The target was a winged helix-turn-helix transcriptional regulator from Nocardia yamanashiensis.

Target sequence: MPRRTYDHYCAVSRALDVIGDRWSLLVVRELSSGPRRYSDLFADLPGISTDMLATRLKELERDGILTRRKAGPRATTAVYELTDTGADLRPVLDTLSAWGTPLLGERRSTDAVRAHWFALPLGRALAAAHGPGIITVQIGDTALHYEITDAGITHHDGPAPTPDHELHLTLTEAIEIATGTGELADIAEPA

Starting binder: GEEEEREFRREFEFLKRIYREAARAGDTDDMAGARYFMALFRDDLARLYPELAREVEEFLRRI

The predicted pose of the binder on its target:
């Protein structure tokens, strides 16, 4: 199963040799807030085939971007998780998301949507509004929490145990805030 | 426990459905992908849920 490479002495070309295949960065996106079982990945990558997902997971693991491990001491099945090297792709995803935001256009009825797909732009809006701290955001049935520091913003699965702020949003409100068509103060209500 | 085993049995049904849909479509690559995830699932289950692991193995042998 040899992978094609550009054989260019260029950092961008080397990066694309690892992450330039279809679905590769989207797999990284799905692991950005925490580990996932393959079935969770499959459910949140609508349109991917099982063959494609298997191939991408093998390739990304071989390249040191993610690892497969048991979830804990009593876990029966395994999860996939970003390595430190893989986690360094989060700023790349953030920049790509910002660049792609004007391309979203109008949401079509056939578009798949997941609340956590807006985590990065929502995190930036929260950091601007609240500054450093820990914030839990509930978007419908999905909970995330953010850690906002001078070093940057990280986001994680589930509510924080002791957040500085809690917000409850509909999916529509989260999208509007993420795209700049809604204001945090006008839409969200603190918990 | 019983709840965990029920979740794993639902996951097995999910994998079987994916395989059967791929087979119906003649998609040999997707059939191979489903087999791959089933084999990993079987191996994960082998120690604590050996009966379910044997059911997965039996299905893999038939397809």
């Amino acid at each position: 199963m040899p992978r094609r490479t550009y054989d260019h002495y260029c950092a961008v070309s080397r990066a694309l040799d690892v992450i330039g295949d279809r679905w590769s960065l989207l797999v990284v996106r799905e692991l950005s807030s925490g580990p996932r079982r393959y079935s969770d990945l499959f459910a949140d990558l609508p349109g991917i085939s099982t063959d494609m997902l298997a191939t991408r997971l093998k390739e990304l693991e071989r390249d040191g971007i993610l690892t497969r491990r048991k979830a804990g001491p009593r876990a029966t099945t395994a999860v996939y998780e970003l390595t430190d090297t893989g986690a360094d792709l989060r700023p790349v995803l953030d920049t790509l998301s910002a660049w792609g935001t004007p391309l979203l256009g109008e949401r079509r009825s056939t578009d798949a949507v997941r609340a956590h797909w807006f985590a990065l732009p929502l995190g930036r809006a929260l950091a601007a509004a609240h500054g450093p701290g820990i914030i839990t955001v509930q978007i419908g049935d999905t909970a995330l929490h953010y850690e906002i520091t001078d070093a940057g913003i990280t986001h994680h699965d589930g509510p924080a145990p002791t957040p500085d702020h809690e917000l409850h949003l509909t999916l529509t409100e989260a999208i509007e805030i993420a795209t700049g068509t809604g204001e945090l103060a006008d839409i969200a209500e603190p918990a | 426990g019983e709840e965990e085993e029920r979740e794993f049995r639902r996951e097995f049904e999910f994998l079987k459905r994916i395989y059967r849909e791929a087979a119906r479509a003649g998609d040999t690559d997707d059939m191979a992908g489903a087999r791959y995830f089933m084999a990993l699932f079987r191996d994960d289950l082998a120690r604590l849920y050996p009966e379910l692991a044997r059911e997965v193995e039996e299905f893999l042998r038939r397809i």

All structures and changes in binding described here came from computation, not experiment.

## Step 1: G33

The first replacement was G to Q at position 33 in binder helix 2, where glycine grazed target T50 and D51. The predicted effect was negative. No reliable complex emerged, perhaps because a side chain had too little room, and the starting design remained the template.

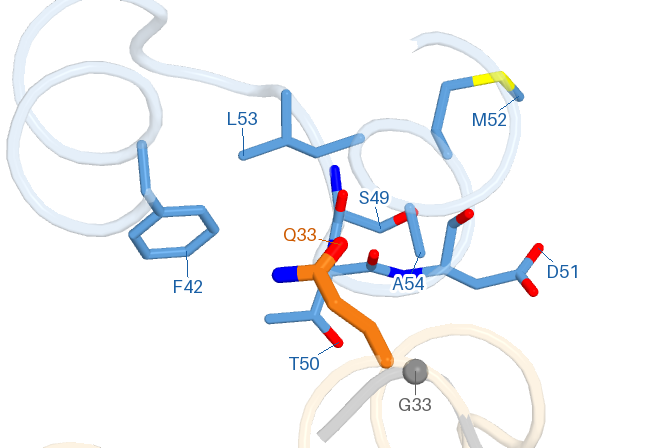
G to Q at position 33, overlaid on the earlier pose near target T50 and D51, with the old residue gray, the new orange and the target's blue. The close-ups each come from a single predicted structure, whose polar contacts are dashed; a bond that most other predictions lack is treated as absent in the text.

## Step 2: F41

In helix 2, F to L at position 41 removed a ring resting on target T77. The calculation disfavored it and left the binding mode uncertain. Leucine may have been too short to reach T77 in this template.

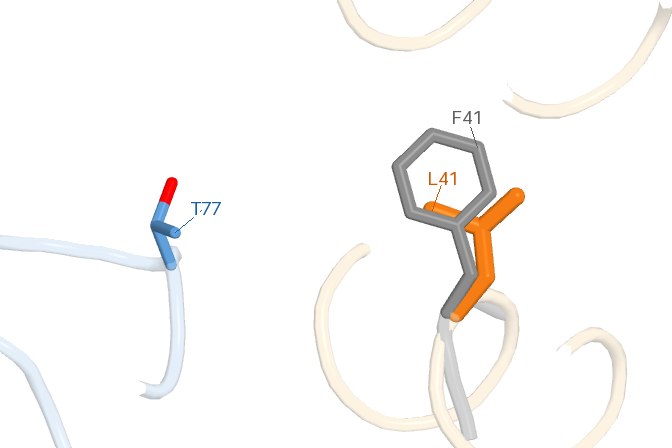
F to L at position 41, beside target T77.

## Step 3: F14 and L45

This step paired F to Y at position 14 in helix 1 with L to G at position 45 in helix 2. The old residues lay against target F42 and brushed target T76, respectively. Predicted binding was essentially unchanged, and the template was kept. Y14 touched target S39 and F42, and binder L48 reached target R74, but lost packing elsewhere may have offset these gains.

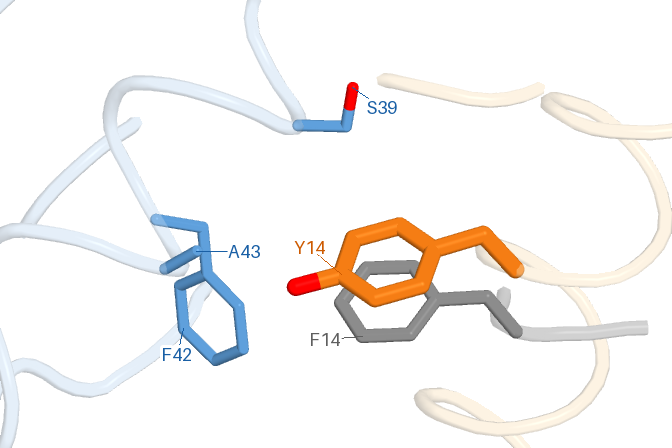
F to Y at position 14, with target S39 and F42.

## Step 4: D44

D to H at position 44 replaced a helix 2 acid that formed salt bridges with target R68 and K70 and hydrogen-bonded to the A78 backbone. This was expected to hurt. The binder could not be placed confidently, plausibly because histidine lacked the negative charge suited to that basic patch.

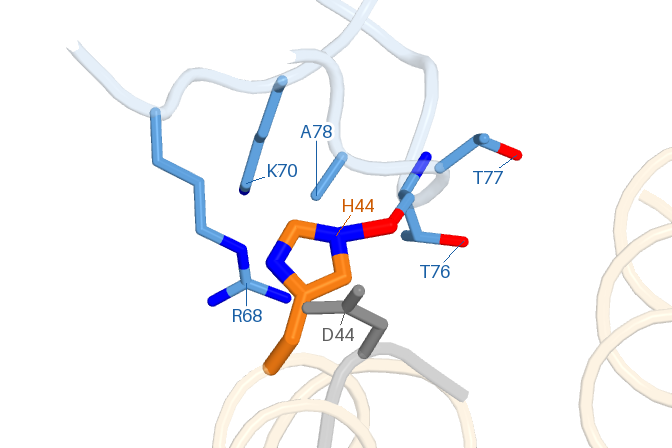
D to H at position 44, near target R68, K70 and A78.

## Step 5: F37 and D44

F to Y at position 37 came with D to R at position 44. On helix 2, F37 had nestled among target Y38, T50, L53, A54 and L57, while D44 paired with target R68 and K70. The combination was predicted to impair binding and gave no dependable structure. A buried hydroxyl, charge repulsion or both could have been responsible.

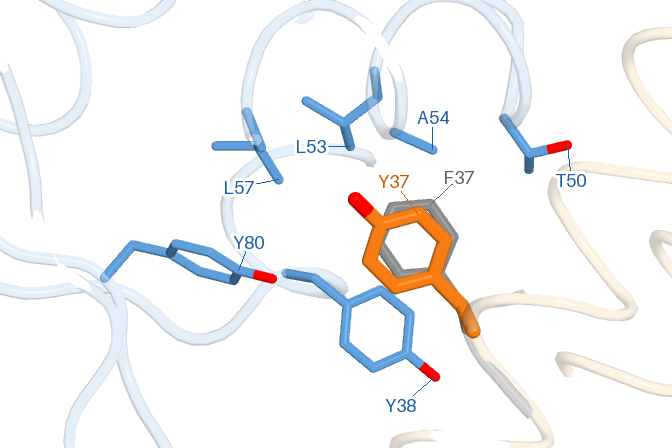
F to Y at position 37, overlaid on the earlier pose among target Y38, L53 and L57.

## Step 6: I18

I to Q at position 18 altered a helix 1 residue that leaned on target F42 and T50. The calculation strongly favored it, and it became the template. Q18 packed against target Y38 and hydrogen-bonded to it, suggesting that a polar partner suited this tyrosine. The gain came despite binder E11 losing its salt bridge to target R37.

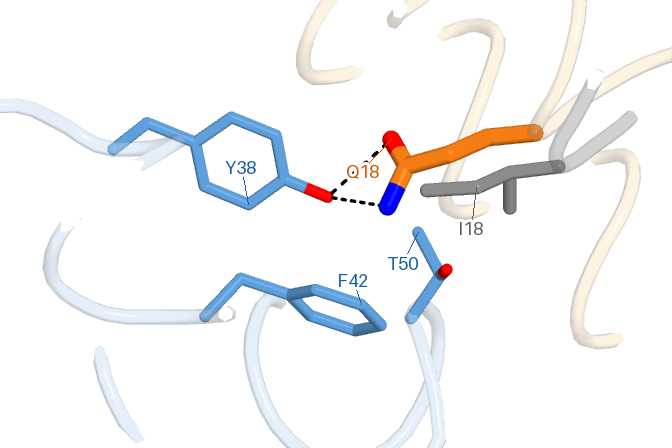
I to Q at position 18, with target Y38, F42 and T50.

## Step 7: F14

Next came F to V at position 14, whose ring now covered target Y38, S39 and F42. The predicted effect was negative. Valine only skimmed S39 and was probably too small to span that aromatic surface.

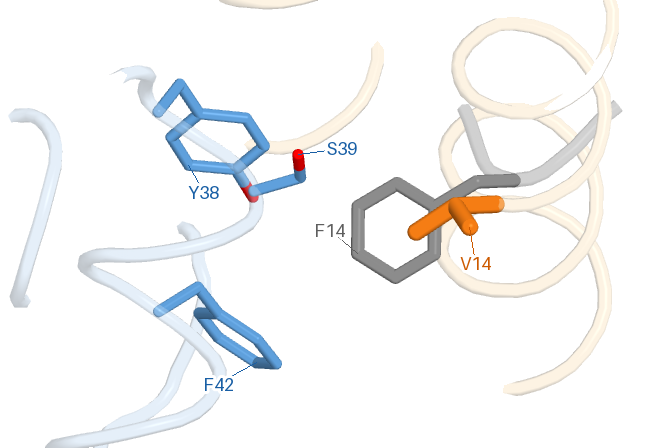
F to V at position 14, facing target Y38, S39 and F42.

## Step 8: F8 and L40

F to Y at position 8 in helix 1 accompanied L to M at position 40 in helix 2. The originals touched target T76 and R68, respectively. Together the replacements were expected to hurt badly. Both contacts survived and Y8 added target T77, while binder D44 lost a backbone hydrogen bond with target K70. These small shifts did not readily explain so large a drop.

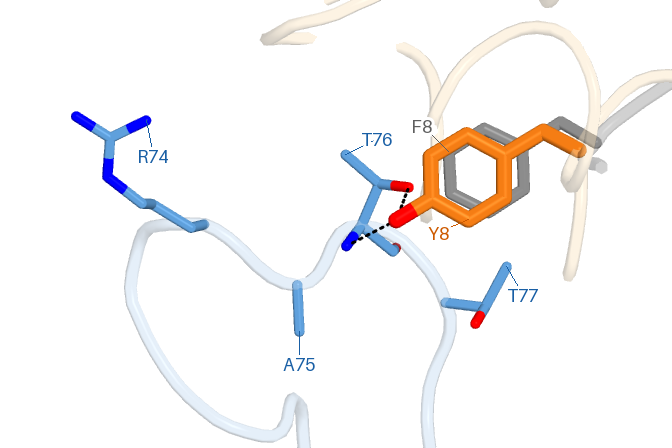
F to Y at position 8, beside target T76 and T77.

## Step 9: F37

F to A at position 37 removed the ring seated against target Y38, L53, A54 and L57. This was predicted to impair binding severely. No convincing pose remained, presumably because a methyl group could not fill the hydrophobic pocket.

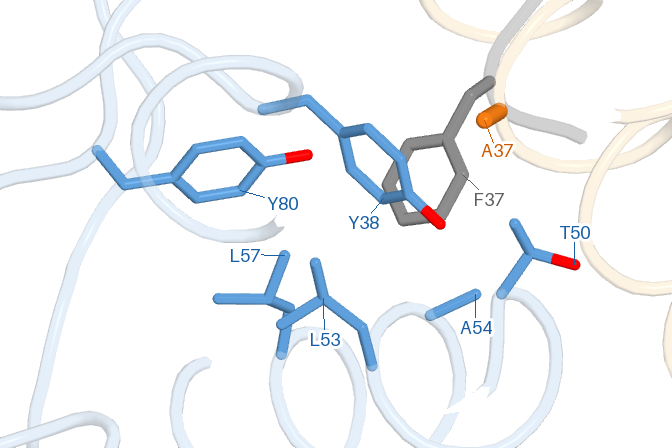
F to A at position 37, among target Y38, L53, A54 and L57.

## Step 10: E7

E to D at position 7 shortened a helix 1 residue with no lasting target contact. The predicted effect was positive, and D7 joined Q18 in the template. It formed a salt bridge with target R37, while binder E4 engaged target R74 and T76. The shorter side chain may have held its charge in a better position.

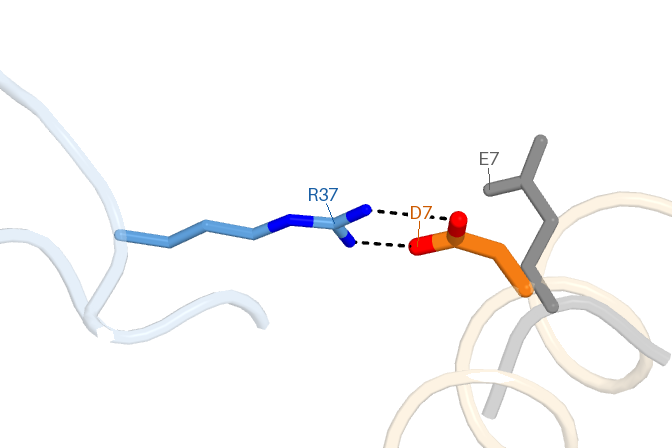
E to D at position 7, next to target R37.

## Step 11: F37

F to L at position 37 changed the residue contacting target Y38, T50, L53, A54 and L57. It was heavily disfavored by the calculation. Leucine kept only Y38 and A54, and binder L15 and Q18 both lost hold of target Y38. Hydrophobicity alone seemed insufficient without the ring's size and shape.

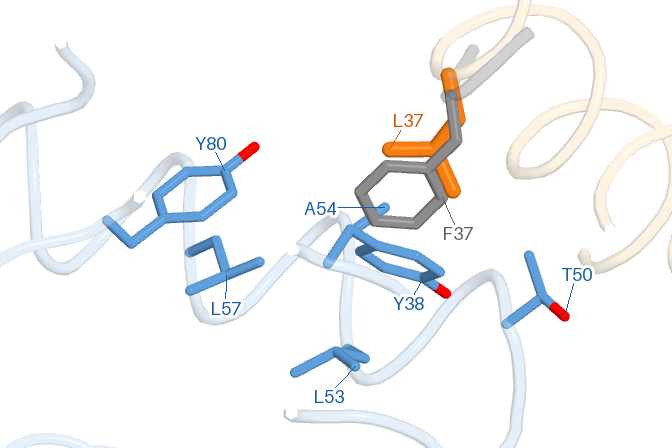
F to L at position 37, with target Y38, A54 and L57.

## Step 12: Y36

Y to F at position 36 took the hydroxyl off a helix 2 ring lying against target A54 and K58. This was expected to hurt. Phenylalanine retained both contacts, so the reason was unclear.

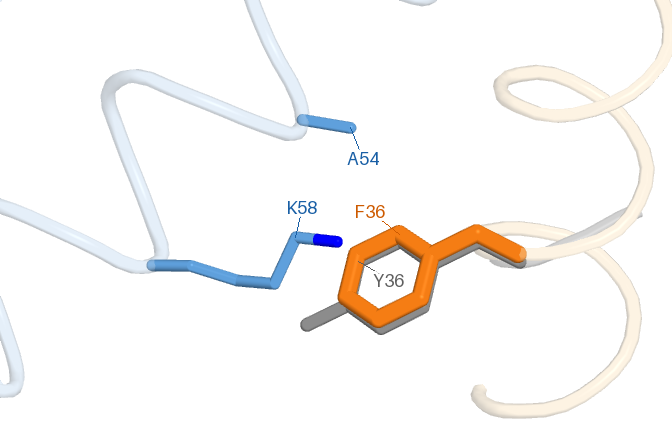
Y to F at position 36, beside target A54 and K58.

## Step 13: E11 and Q18

E to G at position 11 was combined with Q to N at position 18. These helix 1 residues had hydrogen-bonded to target S39 and Y38, respectively. The predicted effect was strongly negative, with no trustworthy complex. Glycine may have sacrificed a bond and loosened the helix, or asparagine may have fallen short of Y38.

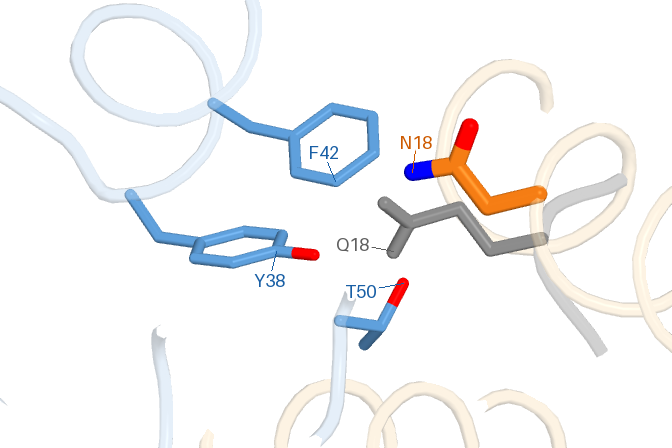
Q to N at position 18, near target Y38 and T50.

## Step 14: G33

G to L at position 33 added bulk where the binder lightly met target T50 and D51. The calculation strongly disfavored it and could not settle on a pose. As with glutamine, crowding was the likely cause.

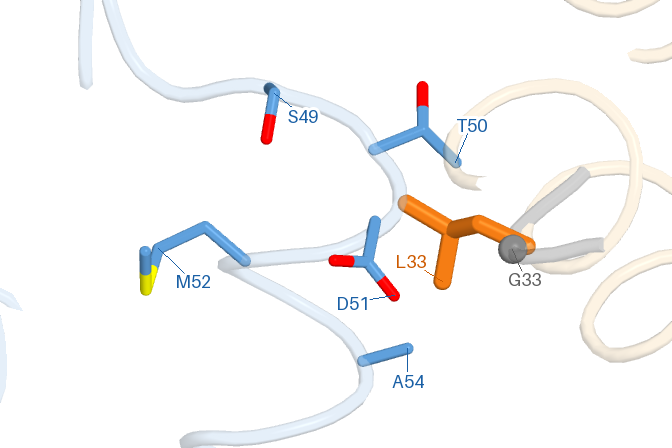
G to L at position 33, overlaid on the earlier pose by target T50 and D51.

## Step 15: E11 and F14

E to D at position 11 came with F to A at position 14. E11 had bonded to target S39, and F14 had covered target Y38, S39 and F42. The pair was predicted to impair binding greatly. D11 kept the bond and bridged to target R37, but binder D7 lost its own bridge and A14 made no stable contact. Losing the ring probably contributed, given the valine result, though alanine was not tested alone.

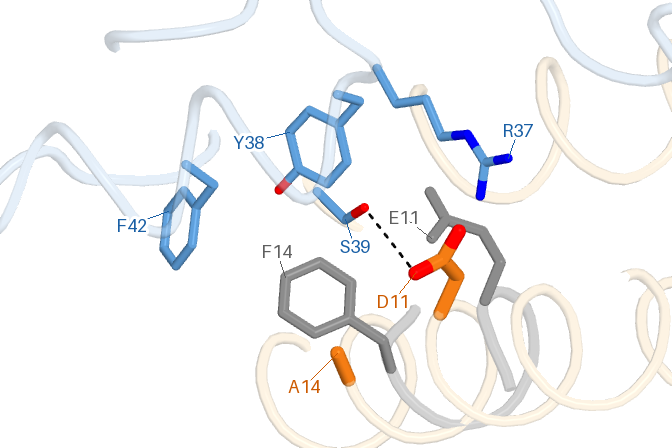
E to D at position 11 and F to A at position 14, with target R37, S39 and F42.

## Step 16: Q18

Q to L at position 18 removed the amide bonded to target Y38. This was expected to hurt substantially, and the binder's placement became uncertain. Like isoleucine, leucine could not supply that hydrogen bond, which supported the idea that polarity mattered here.

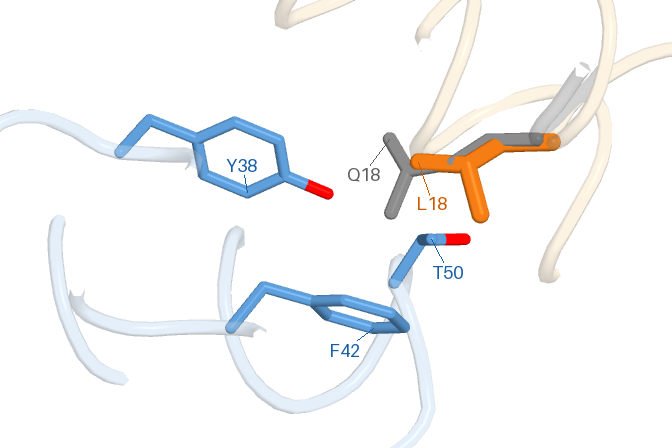
Q to L at position 18, near target Y38, F42 and T50.

## Step 17: F41 and L48

Helix 2 received F to L at position 41 and L to D at position 48. F41 by now had no persistent target contact, while L48 rested on target R74 and T76. The pair was predicted to improve binding, and both entered the template. D48 formed a salt bridge with target K70, L41 grazed target R68 and T76, and binder E4 and F8 gained backbone hydrogen bonds with T76. The added acid plausibly suited this basic region, but neither replacement was isolated in this template, and L41 alone had been disfavored earlier.

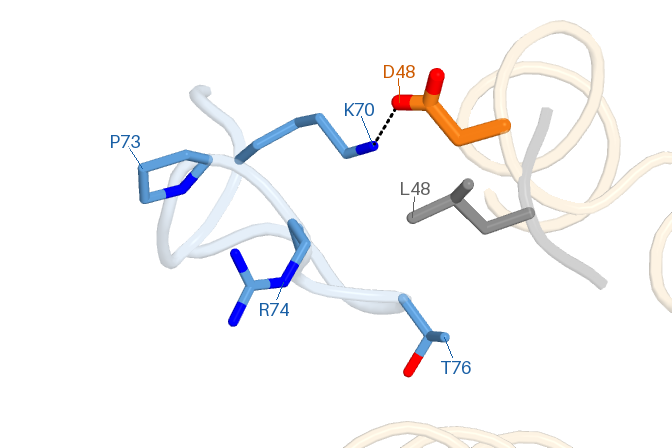
L to D at position 48, near target K70, R74 and T76.

## Step 18: A34

A to R at position 34 enlarged a helix 2 residue that just reached target T50. The predicted effect was sharply negative. No credible pose was found, possibly because arginine could not fit so close to the target.

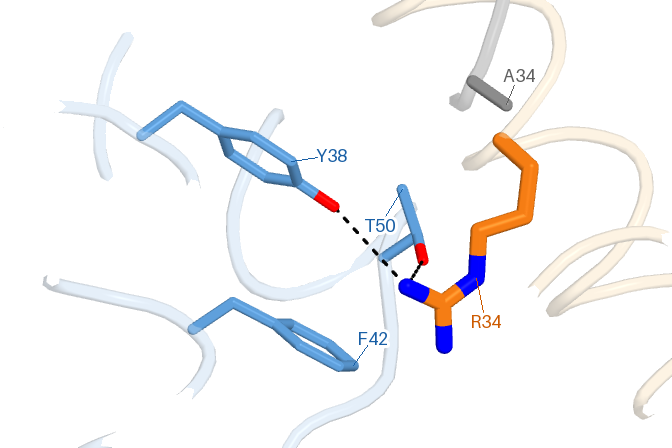
A to R at position 34, with target Y38, F42 and T50.

## The resulting design

The best design carried Q18, D7, L41 and D48. It was predicted to bind far better than the start, with a confidently modelled interface.

Final binder: GEEEERDFRREFEFLKRQYREAARAGDTDDMAGARYFMALLRDDLARDYPELAREVEEFLRRI

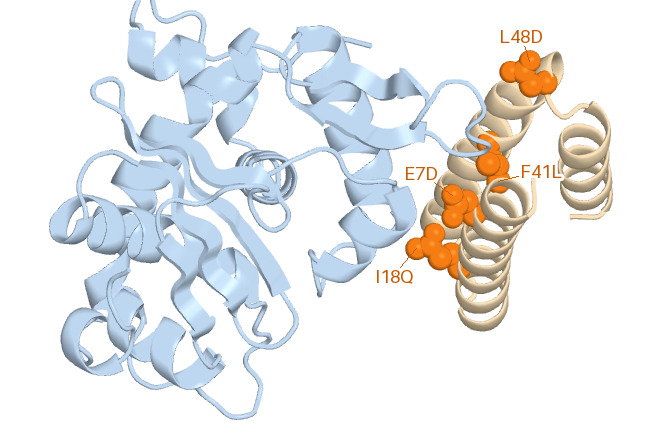
The final complex, with the target pale blue, the binder pale orange and the replaced side chains as orange spheres.

The predictions favored a binder built around phenylalanine at position 37, in the pocket formed by target Y38, A54 and L57. They also favored an aromatic ring at position 14 over target F42, glutamine at position 18 to bond with target Y38, and tyrosine at position 36. Around this core they preferred acids facing the target's basic residues: aspartate at position 7 for R37, at position 44 for R68 and, less certainly, at position 48 for K70.

They argued against bulky residues at binder positions 33 and 34, small or aliphatic ones at 14 and 37, an aliphatic side chain at 18, and loss of the negative charge at 44.